# Changing an antibody Fv against bacterial acylphosphatase

The target is a bacterial acylphosphatase: MALGTRNYNVSGQVQGVGYRWFVMRRAHALGIVGWVRNRRDGTVEVWAEGEETVLDELEKELREGPPGASVRELHGGSVNSSGTHTDFIVRY

The starting Fv, numbered sequentially along each chain: VH: QITLKESGPTLVKPTQTLTLTCTVSGFSVADYPVHWIRQPPGKALEWLGVIEPNDDKYYNAAFMSRLTITKDNSKNQVVLTMNNMDPVDTATYYCARTGDRYPSLLYWGQGTLVTVSS VL: DIQMTQSPSSLSASVGDRVTITCKASQDIYDVLAWYQQKPGKAPKLLIYDASTRATGVPDRFSGSGYGTDFTFTISSLQPEDIATYFCQQSVNDTYTFGQGTKLEIK

All structures and binding effects here are computed predictions, not measurements.

## Trial 1

What does light-chain Tyr30Phe, in CDR-L1, do to binding?

Predicted binding is essentially unchanged. Tyrosine lies against target Phe22, Pro66 and Pro67, while phenylalanine, lacking the hydroxyl, keeps only Pro67. The lost contacts seem to contribute little, and the starting Fv remains the working design.

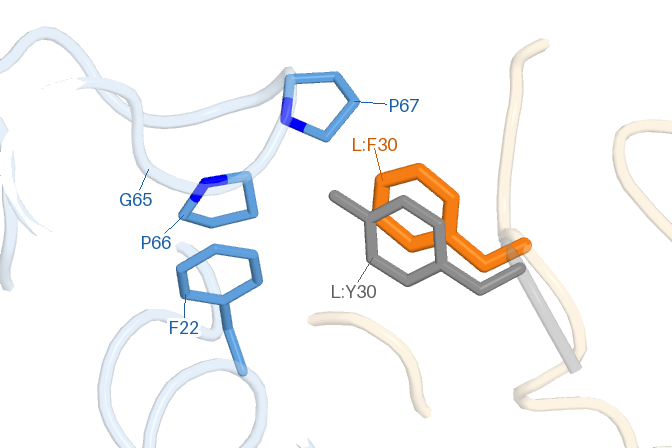
Light-chain Tyr30Phe near target Phe22, Pro66 and Pro67, with the old side chain gray, the new one orange and target residues blue. Here and below, any dashes link polar atoms that lie close in one sampled model; the discussion ignores those that don't recur across predictions.

## Trial 2

How does heavy-chain Asp56Ile, in CDR-H2, fare?

It is predicted to weaken binding. Aspartate only grazes target Asn38; isoleucine settles against it, but heavy-chain Asn54 loses contact with target Tyr92. A hydrocarbon beside a polar amide may be poor compensation, and the aspartate stays.

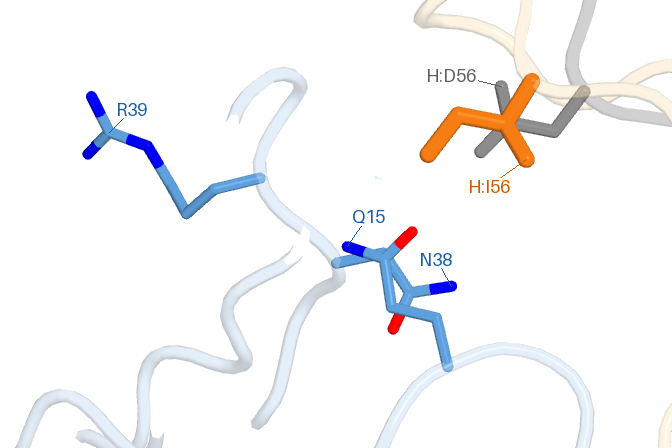
Heavy-chain Asp56Ile near target Gln15, Asn38 and Arg39.

## Trial 3

What happens when heavy-chain Asn54Ile, in CDR-H2, accompanies light-chain Asp28Glu, in CDR-L1?

Predicted binding is reduced. Heavy-chain position 54 trades target Tyr92 for Asn38, Arg39 and Arg40, and the longer light-chain acid loses target Pro67. Other contacts disappear too: heavy-chain Glu52 with target Tyr92, heavy-chain Arg101 with target His28, and light-chain Tyr30 with target Pro66. These scattered losses may explain the result, but neither change can be singled out. Both are dropped.

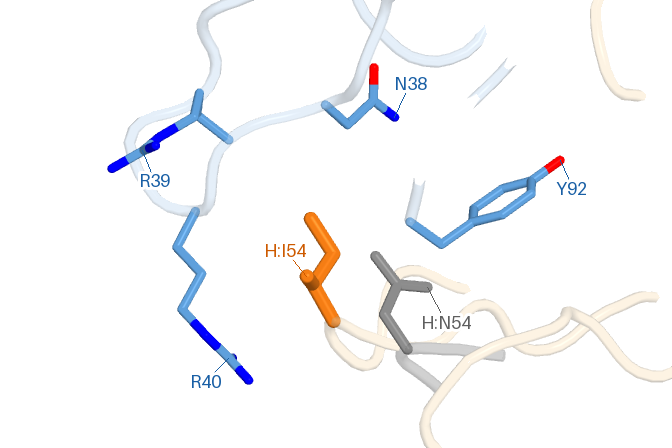
Heavy-chain Asn54Ile with target Asn38, Arg39, Arg40 and Tyr92.

## Trial 4

What follows from heavy-chain Thr98Arg, in CDR-H3?

The change is predicted to strengthen binding. Threonine has no consistent target contact, whereas arginine reaches target Trp21 and hydrogen-bonds to target Tyr92. Its long stem and hydrogen-donating tip plausibly suit these aromatic neighbors. Arg98 joins the working design.

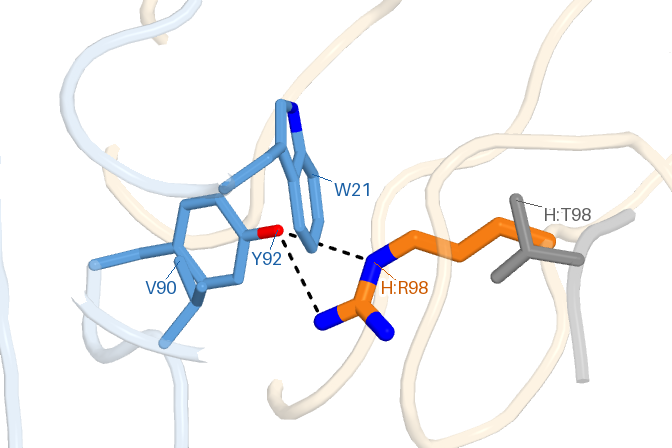
Heavy-chain Thr98Arg with target Trp21, Val90 and Tyr92.

## Trial 5

How does binding respond to heavy-chain Pro53Val, in CDR-H2?

Predicted binding is greatly reduced. Both residues rest against target Tyr92, so the contacts do not explain the drop. Proline restricts the backbone and may hold this loop in a useful shape; it is retained.

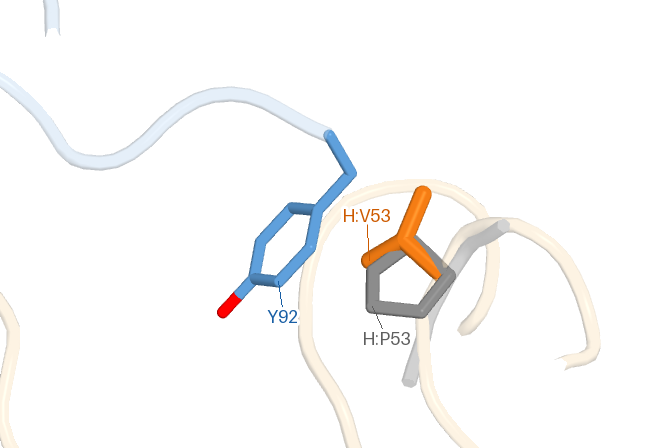
Heavy-chain Pro53Val beside target Tyr92.

## Trial 6

What is the effect of light-chain Tyr30Glu?

Predicted binding is improved. In the working design, tyrosine touches target Pro66 and Pro67. Glutamate keeps Pro67 and forms a salt bridge with Arg26 on the target helix, suggesting that a complementary charge is worth more here than a ring.

Heavy-chain Tyr58 also gains contact with target Gly16, light-chain Val32 meets target Arg25, and light-chain Asp94 hydrogen-bonds to the backbone of target Val17. Glu30 is carried forward.

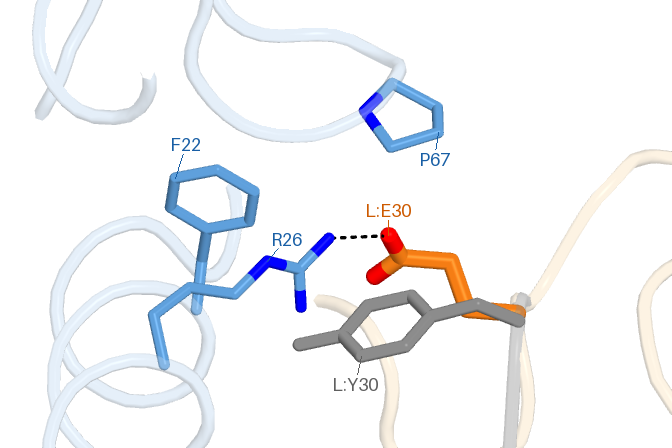
Light-chain Tyr30Glu near target Phe22, Arg26 and Pro67, with the old binder laid onto the new pose.

## Trial 7

Does light-chain Asn93Leu, in CDR-L3, alter binding?

Predicted binding stays about the same. Either side chain sits against target Val17, and making that contact more hydrophobic brings no evident benefit. Asparagine remains.

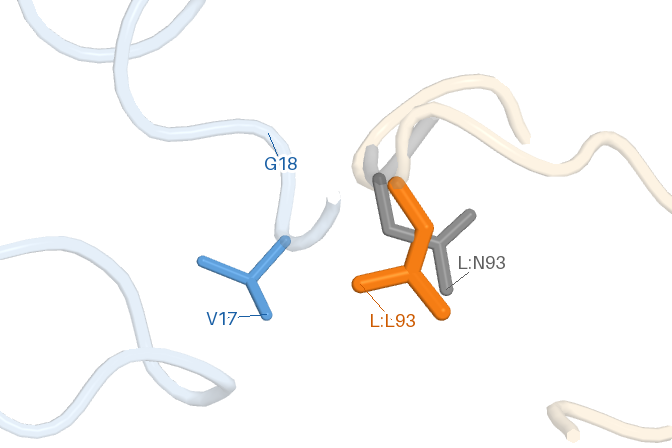
Light-chain Asn93Leu beside target Val17 and Gly18.

## Trial 8

What if light-chain Asn93Leu is paired with heavy-chain Asp31Met, in CDR-H1?

The pair leaves predicted binding much as it was. Leucine preserves the contact with target Val17, and methionine, like aspartate, only brushes target Tyr92. Neither finds a new partner, and neither is kept.

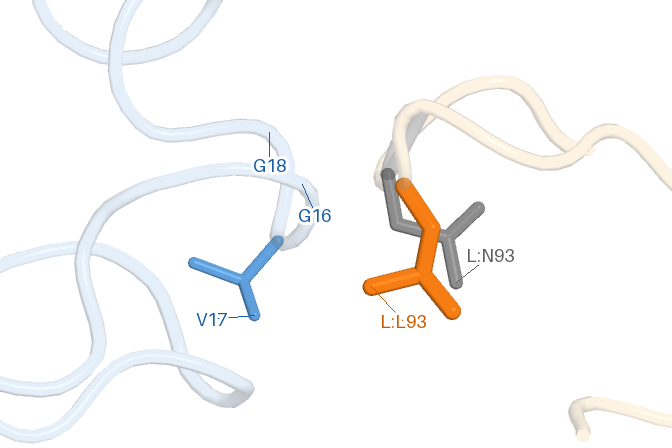
Light-chain Asn93Leu with target Gly16, Val17 and Gly18.

## Trial 9

How do light-chain Asp31Asn, in CDR-L1, and light-chain Val92Tyr, in CDR-L3, act together?

They are predicted to strengthen binding. Valine scarcely reaches target Val17 and Gly18, while the larger tyrosine lies against target Arg25 and Pro67. Asparagine gives up the aspartate's salt bridge to target Arg25 and only skims that residue.

Light-chain Glu30 loses target Pro67, light-chain Asn93 loses target Val17, and light-chain Asp94 loses its hydrogen bond to the target Gly16 backbone. The ring's packing may outweigh these losses, but neither change is tested alone. Both enter the working design.

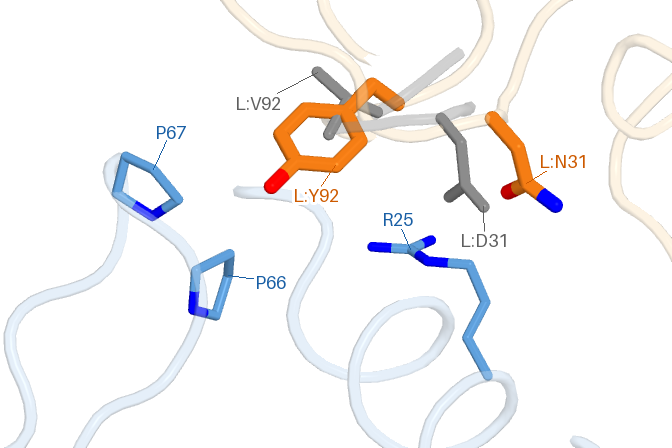
Light-chain Val92Tyr and Asp31Asn with target Arg25, Pro66 and Pro67.

## Trial 10

What comes of heavy-chain Arg101Tyr, in CDR-H3, with light-chain Thr95Val, in CDR-L3?

Together they reduce predicted binding. Arginine touches target His28 and Asp87, forming a salt bridge with the latter. Tyrosine instead lies against target Met24, Asp87 and Ile89 and hydrogen-bonds to Asp87. Heavy-chain Asp56 gains a hydrogen bond to target Asn38, while light-chain position 95 has no stable target contact either way. The contacts alone do not identify the cause, and both changes are discarded.

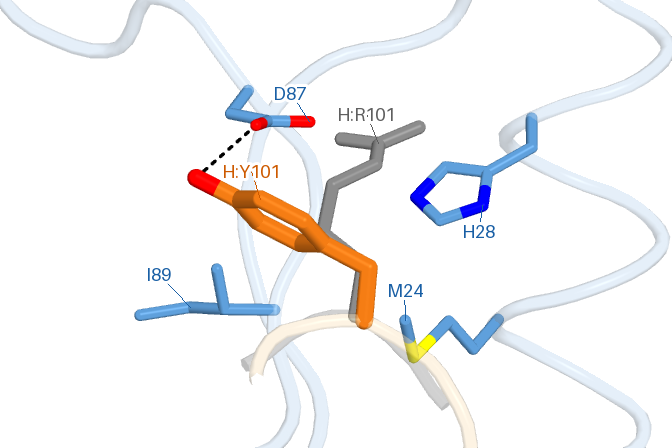
Heavy-chain Arg101Tyr with target Met24, His28, Asp87 and Ile89.

## Trial 11

What does heavy-chain Pro53Tyr do?

It is predicted to weaken binding sharply. Proline touches only target Tyr92; tyrosine spreads over target Val90, Arg91 and Tyr92 and hydrogen-bonds to target Arg20 and the Arg91 backbone. Heavy-chain Glu52, however, loses target Tyr92. Since valine is also costly here, proline's hold on loop shape probably matters more than added contacts. Proline stays.

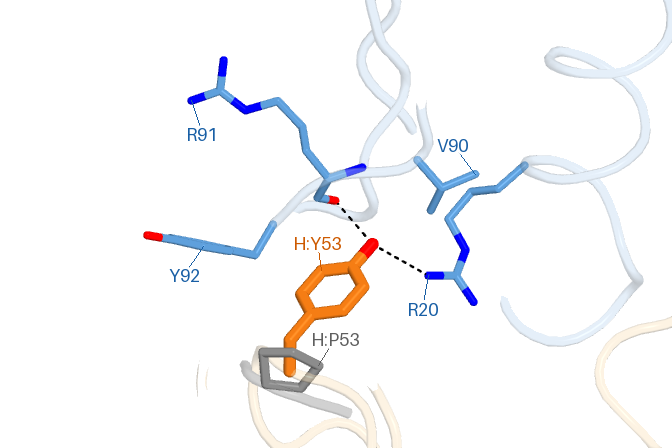
Heavy-chain Pro53Tyr with target Arg20, Val90, Arg91 and Tyr92.

## Trial 12

How does heavy-chain Arg101Tyr fare alone?

Predicted binding is about level, so arginine remains. Contacts with target Met24 and Ile89, plus the hydrogen bond to target Asp87, apparently offset losing target His28 and the salt bridge. This points to light-chain Thr95Val, alone or in combination, as the liability in trial 10.

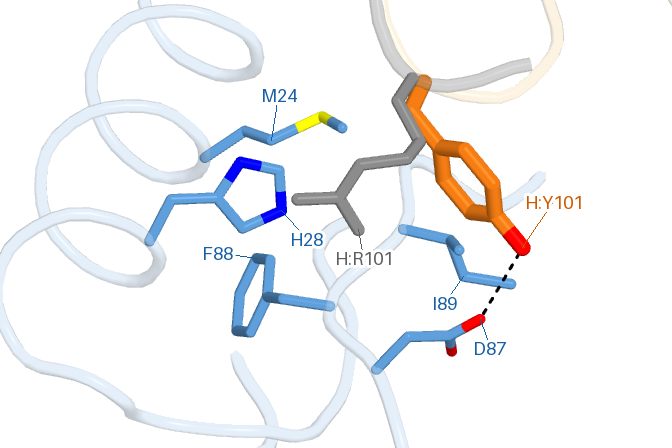
Heavy-chain Arg101Tyr among target Met24, His28, Asp87, Phe88 and Ile89.

## Trial 13

What happens with light-chain Leu33Val, in CDR-L1?

No appreciable shift in binding is predicted. Neither residue consistently touches the target, and the smaller hydrophobic side chain seems tolerated. The working design keeps leucine.

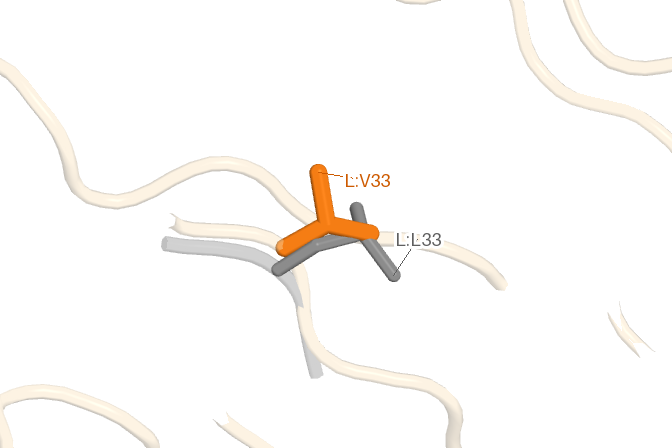
A close-up of light-chain Leu33Val.

## Trial 14

What results from combining heavy-chain Arg101Tyr and light-chain Leu33Val?

Predicted binding is effectively unchanged. Tyrosine again exchanges target His28 for Met24 and Ile89, and the salt bridge to target Asp87 for a hydrogen bond, while valine finds no steady partner. A new backbone hydrogen bond between heavy-chain Asn54 and target Arg40 brings no net gain. Neither change is adopted.

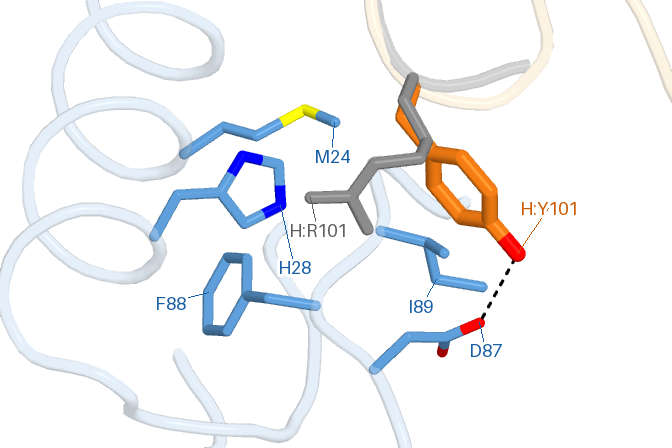
Heavy-chain Arg101Tyr near target Met24, His28, Asp87, Phe88 and Ile89.

## Trial 15

How does heavy-chain Asn54Gly affect binding?

It makes little difference to predicted binding. In the working design, asparagine only grazes target Asn38, Arg40 and Tyr92. Glycine retains a faint contact with Tyr92, and heavy-chain Asp56 gains a hydrogen bond to target Asn38. The asparagine side chain appears dispensable, though it is left in place.

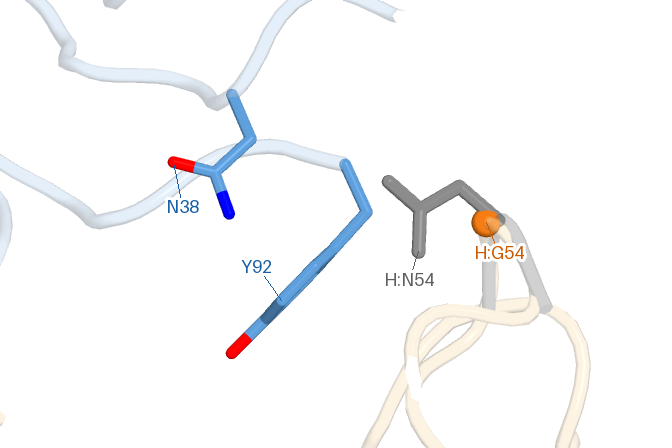
Heavy-chain Asn54Gly with target Asn38 and Tyr92.

## Trial 16

What is the effect of heavy-chain Arg101Met?

Predicted binding holds roughly steady. Methionine loses target His28 and the salt bridge but lies along target Met24, Asp87 and Ile89. As with tyrosine, nonpolar contact seems able to replace the charge pair. Arginine is retained.

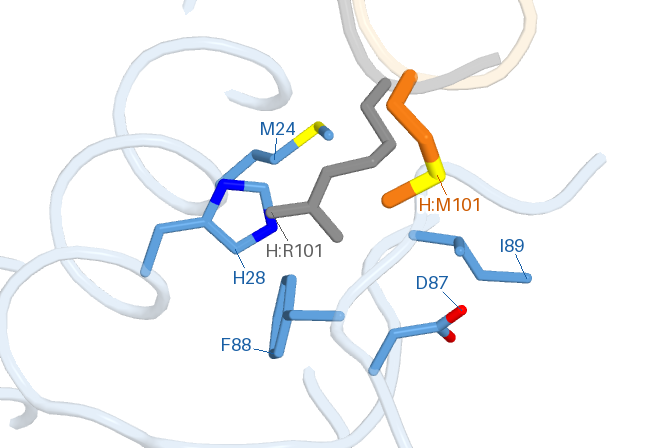
Heavy-chain Arg101Met among target Met24, His28, Asp87, Phe88 and Ile89.

## What the predictions favor

The best design carries heavy-chain Thr98Arg and light-chain Tyr30Glu, Asp31Asn and Val92Tyr, and its predicted binding is greatly improved over the start, with a confidently modelled interface.

Its sequence: VH: QITLKESGPTLVKPTQTLTLTCTVSGFSVADYPVHWIRQPPGKALEWLGVIEPNDDKYYNAAFMSRLTITKDNSKNQVVLTMNNMDPVDTATYYCARRGDRYPSLLYWGQGTLVTVSS VL: DIQMTQSPSSLSASVGDRVTITCKASQDIENVLAWYQQKPGKAPKLLIYDASTRATGVPDRFSGSGYGTDFTFTISSLQPEDIATYFCQQSYNDTYTFGQGTKLEIK

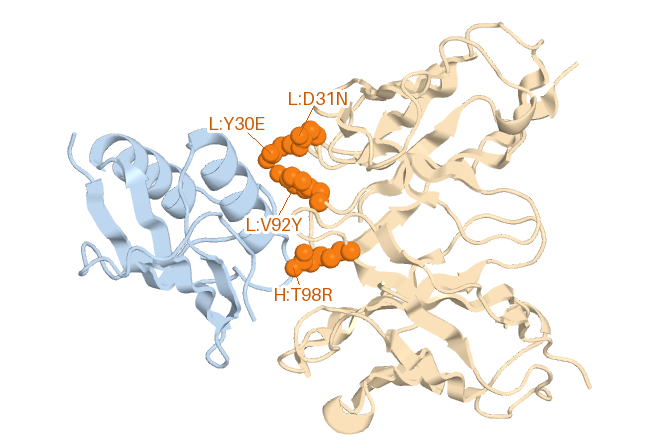
The whole final complex, with the target pale blue, the binder pale orange and side chains that differ from the start as orange spheres.

On the light chain, the predictions favor an acid at position 30, where glutamate ends up bridging target Arg25 and Arg26. They also favor aromatic Tyr92, against target Arg25 and Pro67, together with neutral Asn31. Light-chain Val32 adds contact with target Arg25.

On the heavy chain, they favor a long hydrogen-bond donor, arginine, at position 98 to reach target Trp21 and Tyr92, and proline at 53. Position 101 accepts arginine, tyrosine or methionine about equally.

Other modelled contacts persist but are untested. Heavy-chain Glu52 and light-chain Asp94 form salt bridges with target Arg20, and Asp94 also hydrogen-bonds to the target backbone at Val17 and Gly18. Heavy-chain Tyr58 meets target Gly16 and Asn38, while heavy-chain Pro33 and Pro103 rest against target Tyr92 and Trp21, respectively.

Above all, the predictions argue against replacing heavy-chain Pro53 with valine or tyrosine, even when contacts multiply. They also disfavor heavy-chain Asp56Ile, heavy-chain Asn54Ile paired with light-chain Asp28Glu, and light-chain Thr95Val paired with heavy-chain Arg101Tyr.